User: The target is the pEK499-p136 HEPN domain-containing protein from Oceanospirillales.

Target sequence: MDYENVVRDFAKRTRKNLEYIEQGKKEGNEVYEITHLINSCLGLLVLPHENYINSIPTTSLDKLKDQGWVVPQTINGTQPNDLKDLIRLLRNGVAHCNIAFTADSESKLDTLKIWNTQPRSGEKTWETELGFEELRSILFKFSDLILEHSEHDQTSDKL

Starting minibinder: HHHDDDDEENEEFWRKQDQADQKLMAIYARARDNAGDGVVVSEAEILSTPEAQEQLKAMVAVYKDYADRHQ

A model of the two together, with the target as the first chain:
Amino acid sequence: MDYENVVRDFAKRTRKNLEYIEQGKKEGNEVYEITHLINSCLGLLVLPHENYINSIPTTSLDKLKDQGWVVPQTINGTQPNDLKDLIRLLRNGVAHCNIAFTADSESKLDTLKIWNTQPRSGEKTWETELGFEELRSILFKFSDLILEHSEHDQTSDKL
Amino acid sequence: HHHDDDDEENEEFWRKQDQADQKLMAIYARARDNAGDGVVVSEAEILSTPEAQEQLKAMVAVYKDYADRHQ
């Protein structure tokens, strides 16, 4: 199985895992939600190399909202211009382990902070805070994009 | 022309990914054992510890190494 098939296979596995977590939560089971979200971020955002990330559409944030995407709130730094910027910012944050968690396990507002820094100063250039359901929603949407993109590249059809 | 061949490199990736998950689960188990009976330790609290953060870096490295090999 070549690299493109691995990326697509992981996207399919991630969708099944996200569905499993959702069902397990509804049943009141302990499902290690944060661990699965991190693995999903790694498989969907970090596993695809930079050339794939560069091919992501530059869909505006307003249009993303119309298409049902959750658009993260920028709490520090400069808001991304489009989907490609957003995905790159999320990927870079996760890939550098610039992540932090809320320690309140009793809150339904459990969140993950993700940020980027400027290499020289360490100053945060972008930061968001996401509820776990918000992050899961973004990962679902992005997995659809990966599956569509991998299928097009595999056929060499560019529409 | 050998796209149907076994991909030992892909199998190694899945093995390394599984091993990294198992190490994280061991961190959870130790944290819960250390807290004692009847004490709930949240996933977020465990993942915020230095040991878990180092394991997260190791997990990230598994994915980055694979992606870098396939540039």

All structures and binding effects here are computed rather than measured.

Would the edits Y28R and Y66D be expected to strengthen the binder's grip?

Advisor: No, the predicted grip is far weaker. In the starting binder, Tyr28 in helix 1 touches target Tyr32 and hydrogen-bonds to Thr35, while Tyr66 in helix 3 lies against target Tyr3, Val6 and Leu47. The variant cannot be placed reliably. A charge on that nonpolar patch may be costly, but neither edit can be blamed alone. The start remains the template, the design that further edits build on.

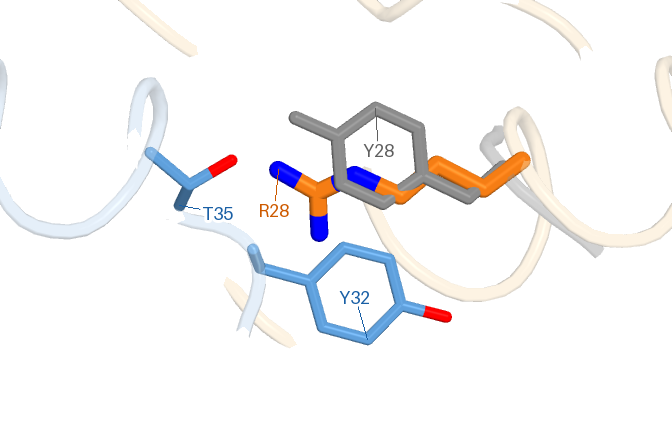
Y28R is overlaid on the earlier pose near target Tyr32 and Thr35, with the old side chain gray, the new one orange and target residues blue. Here and below, any dashes link polar atoms that lie close in one sampled model; only those that persist from model to model count as bonds in the text.

User: In which direction does K57R push predicted binding?

Advisor: Nowhere much, so the template stands. Lysine and arginine are both long and positive, and either reaches target Cys97 from helix 3.

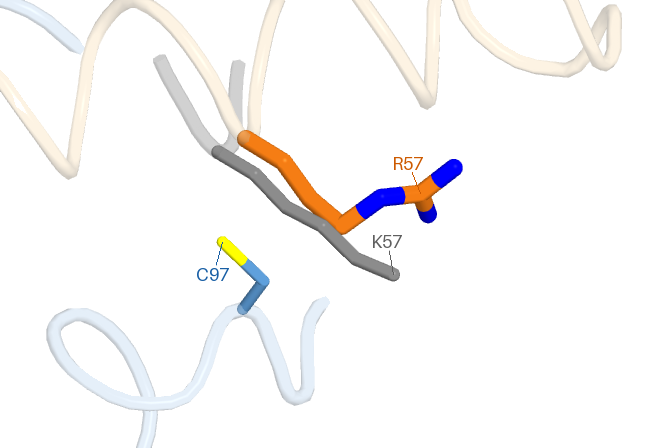
K57R is shown with target Cys97.

User: What happens to computed affinity with F13G?

Advisor: It falls sharply, and the edit is dropped. Binder Phe13 in helix 1 rests against target Phe10 and Leu47, whereas the variant has no dependable pose. Glycine probably strips away that hydrophobic cover and may loosen the helix.

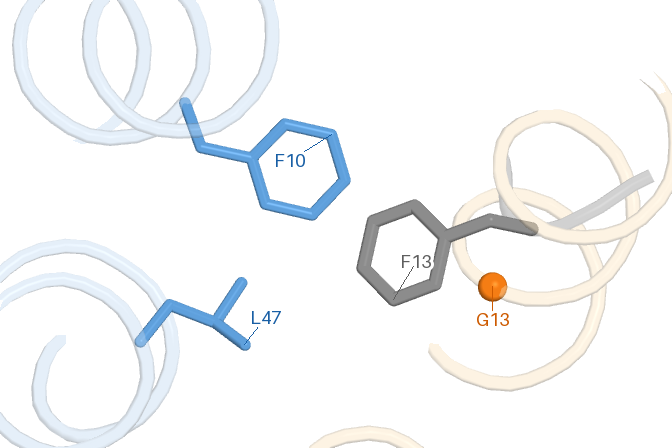
F13G is overlaid on the earlier pose near target Phe10 and Leu47.

User: Would N10A strengthen the modelled grip?

Advisor: Yes, predicted binding strengthens, and this variant becomes the template. Binder Asn10 in helix 1 hydrogen-bonds to the backbone of target Met1 and touches Val6; alanine only grazes both. Binder Phe13 also shifts from target Phe10 to Val6. These contacts do not explain the gain, though alanine's preference for helices might.

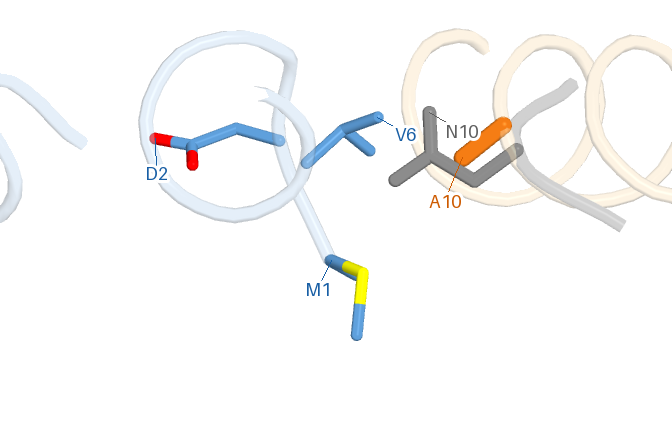
N10A is shown with target Met1, Asp2 and Val6.

User: Which way does A44V move predicted binding?

Advisor: It stays about level, and the template is unchanged. In helix 2, valine keeps alanine's contact with target Ala103 and adds Leu109, while binder Ser42 gains a hydrogen bond to the backbone of target Ser107. The extra contacts bring no evident benefit.

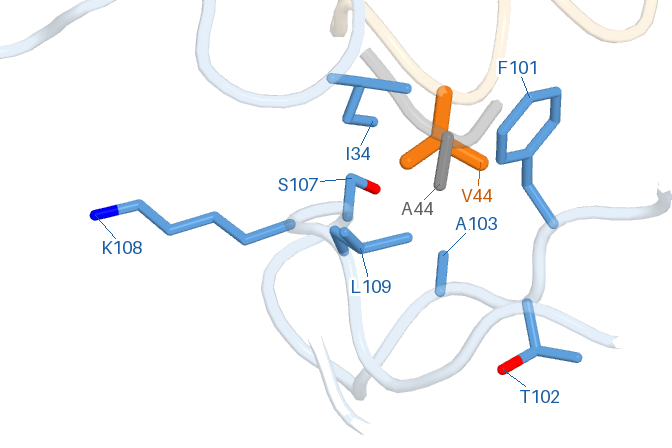
A44V is shown with target residues including Ala103, Ser107 and Leu109.

User: What happens to expected affinity when F13M is introduced?

Advisor: It rises, and the edit joins the template. Binder Phe13 touches target Val6 and Leu47, while methionine keeps only Leu47. Elsewhere, binder Gln17, Ala44 and Leu56 pick up target Phe10, Asp110 and Leu42, respectively, as some other contacts lapse. A flexible side chain that is still hydrophobic may let the helices settle differently.

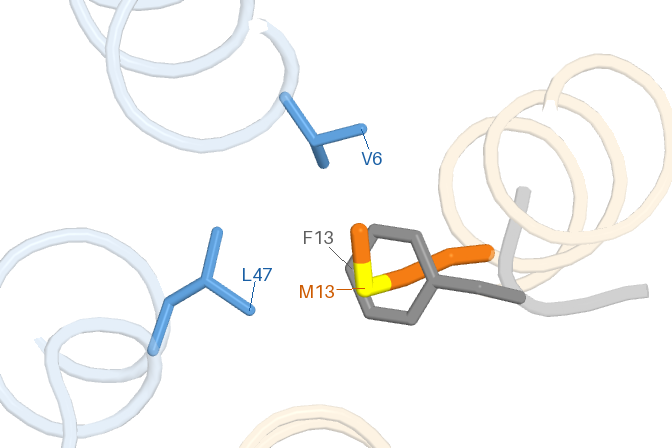
F13M is shown with target Val6 and Leu47.

User: Would E45H tighten the predicted grip?

Advisor: No, it stays roughly where it is, so the template holds. Binder Glu45 in helix 2 only brushes target Ala103, and histidine finds no lasting partner, which suggests little depends on this side chain.

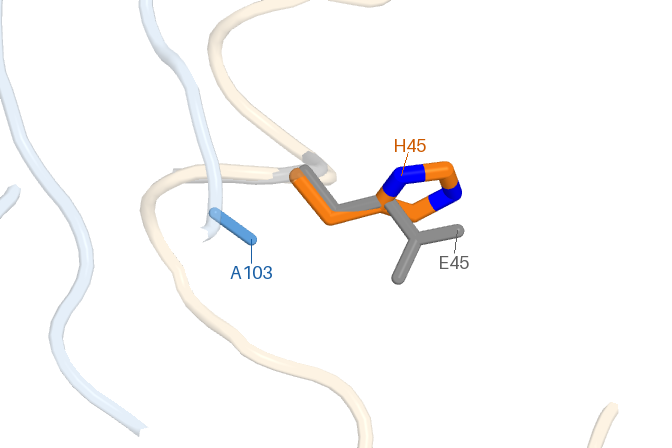
E45H is shown with target Ala103.

User: In which direction does D21S push modelled binding?

Advisor: Downward, so the template keeps Asp21. This helix 1 residue hydrogen-bonds to target His36 and Asn39, whereas serine merely skims target Thr35. Serine is probably too short to bridge that polar pair, and a new bond from binder Tyr63 to target Asn39 apparently does not compensate.

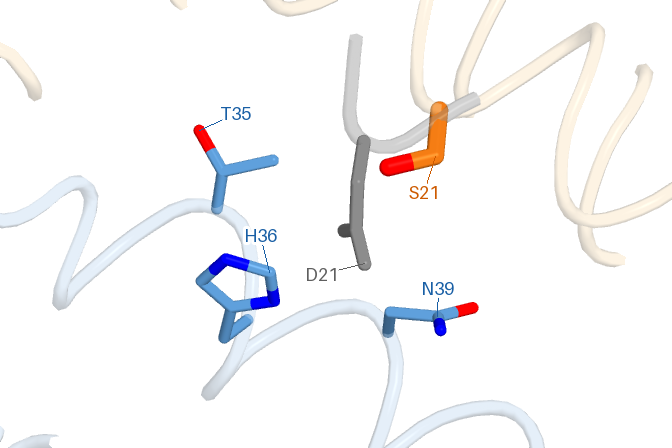
D21S is shown with target Thr35, His36 and Asn39.

User: What happens to computed affinity with M25L and Y28Q together?

Advisor: It rises, and both helix 1 edits enter the template. Binder Leu25 keeps methionine's contact with target Tyr32 and adds His36. Binder Gln28 touches target Tyr32, as the old tyrosine does, and restores a hydrogen bond to Thr35 missing from the preceding template. Nonpolar contact beside a hydrogen bond plausibly suits this mixed surface, but the edits' contributions cannot be separated.

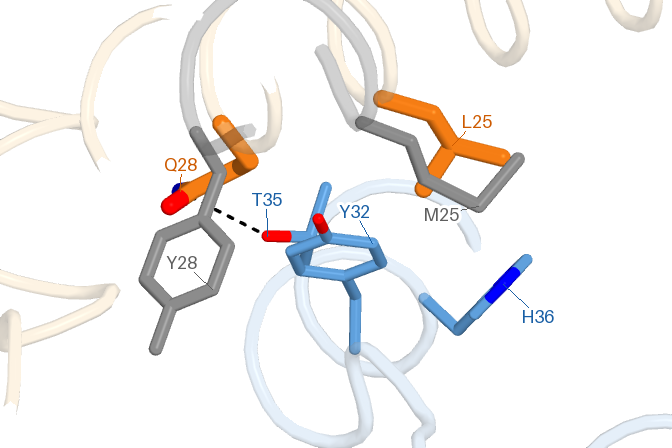
M25L and Y28Q are shown with target Tyr32, Thr35 and His36.

User: Would E11M be expected to strengthen the grip?

Advisor: No, predicted binding is about the same, and the edit is left out. Binder Glu11 in helix 1 has only a glancing contact with target Arg13 here, and methionine makes no persistent one.

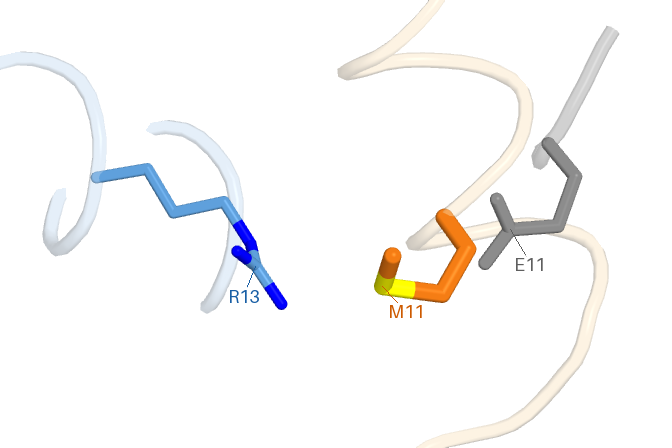
E11M is shown with target Arg13.

User: Which way does L24R send predicted binding?

Advisor: Steeply downward, so the template retains Leu24. This helix 1 leucine sits against target Thr35 and Asn39, and with arginine no reliable arrangement emerges. Although those neighbours are polar, the space may not accommodate a long, charged side chain.

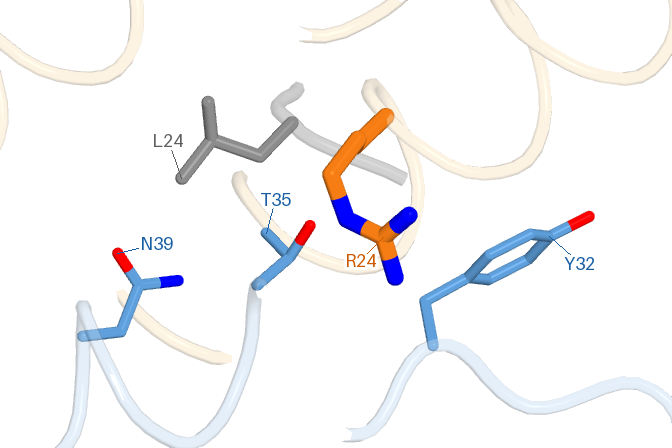
L24R is overlaid on the earlier pose near target Tyr32, Thr35 and Asn39.

User: What does D7M do to modelled affinity?

Advisor: It holds steady, as does the template. Binder Asp7, early in helix 1, hydrogen-bonds to the backbone of target Met1, while methionine has no stable contact. That bond may be dispensable, or offset by a new one from binder Gln71 to the backbone of target Glu50.

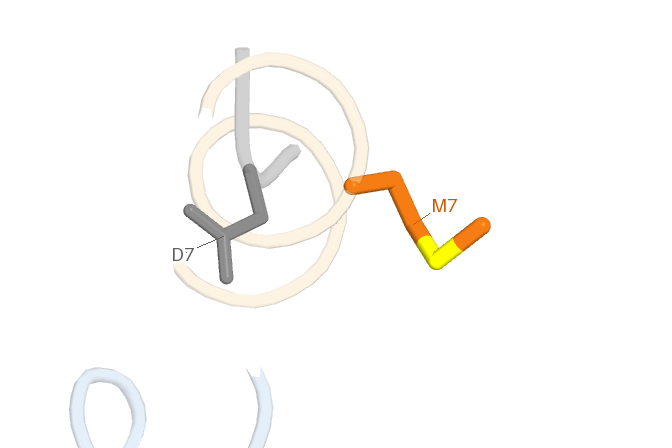
D7M is shown with the old binder overlaid on the new pose and no target residue close enough to draw.

User: Would A44T strengthen the computed grip?

Advisor: Yes, predicted binding improves, making this variant the template. Threonine keeps alanine's contacts with target Asp110 and Phe132 and adds Ile34, although binder Ser42 loses its hydrogen bond to target Asp110. A methyl paired with a hydroxyl may suit this partly polar site. The similarly sized valine gives no gain, but in an earlier template, so the comparison is loose.

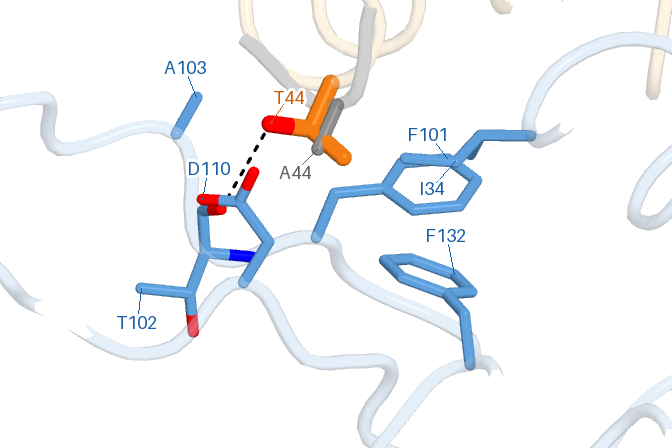
A44T is shown with target residues including Ile34, Asp110 and Phe132.

User: In which direction do L25E and T44A push expected binding?

Advisor: Neither way appreciably, so the template keeps Leu25 and Thr44. Binder Glu25 still touches target Tyr32 and His36 and adds a hydrogen bond to the latter, while binder Ala44 loses target Ile34. Binder Arg32 gains a salt bridge to target Glu30, and binder Ser42 regains its bond to target Asp110. Gains and losses may cancel.

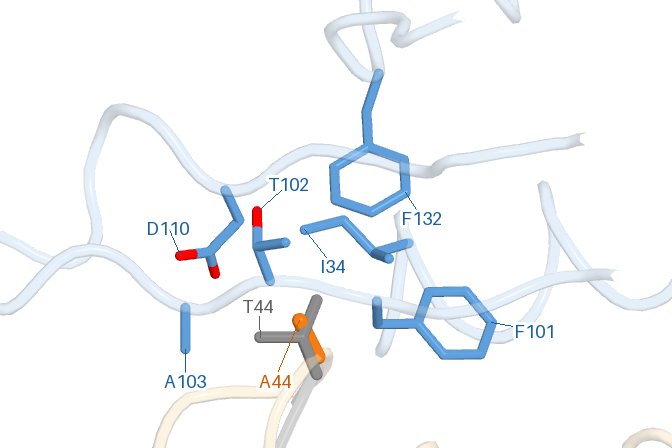
T44A is shown with target residues including Ile34, Asp110 and Phe132.

User: What happens to predicted affinity with M13F?

Advisor: It hardly moves, and Met13 stays in the template. Methionine now touches target Val6, Phe10 and Leu47; phenylalanine misses Phe10, and neighbouring binder Trp14 shifts its contacts. Methionine's earlier advantage therefore seems to depend on the surrounding sequence.

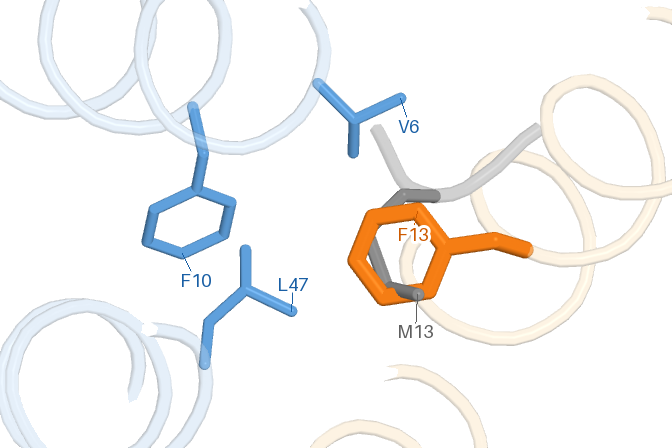
M13F is shown with target Val6, Phe10 and Leu47.

User: Would D33A strengthen the modelled grip?

Advisor: No, it remains much the same, and the edit is not kept. Neither side chain at this helix 1 position consistently reaches the target, which probably explains the indifference.

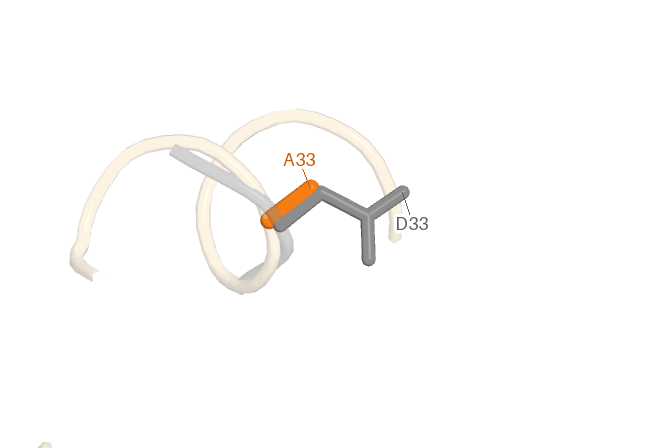
D33A is shown with no target residue close enough to draw.

User: Which design is best overall, and what does this target want from a binder?

Advisor: The best carries N10A, F13M, M25L, Y28Q and A44T. It is predicted to bind far better than the start, with a confidently modelled interface.

Its sequence: HHHDDDDEEAEEMWRKQDQADQKLLAIQARARDNAGDGVVVSETEILSTPEAQEQLKAMVAVYKDYADRHQ

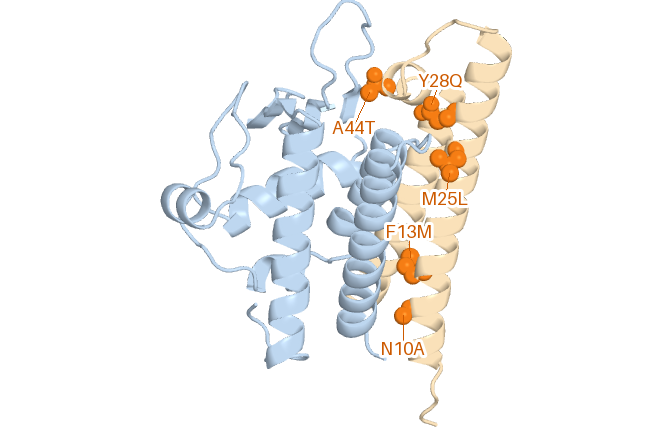
The whole final complex shows the target in pale blue and the binder in pale orange, with side chains that differ from the start as orange spheres.

The predictions favor hydrophobic cover over target Val6, Phe10 and Leu47, with methionine or phenylalanine at binder position 13 alongside Trp14, Tyr63 and Tyr66. Binder Leu56 and Val60 extend that cover around target Leu42, and binder Glu43 hydrogen-bonds to the backbone of target Ile34 and Thr35. Of these binder positions, only 13 is varied alone, so the other roles rest mainly on modelled contacts.

Around target Tyr32, Thr35, His36 and Asn39, they favor a mixed binder face: Asp21 for hydrogen bonds, Leu24 for a close nonpolar fit, and Leu25 paired with Gln28. They also favor alanine at binder position 10 and threonine at 44, while positions 7, 11, 33, 45 and 57 tolerate the edits tried without gain. They argue against glycine at 13, serine at 21, arginine at 24, and the combination of arginine at 28 with aspartate at 66.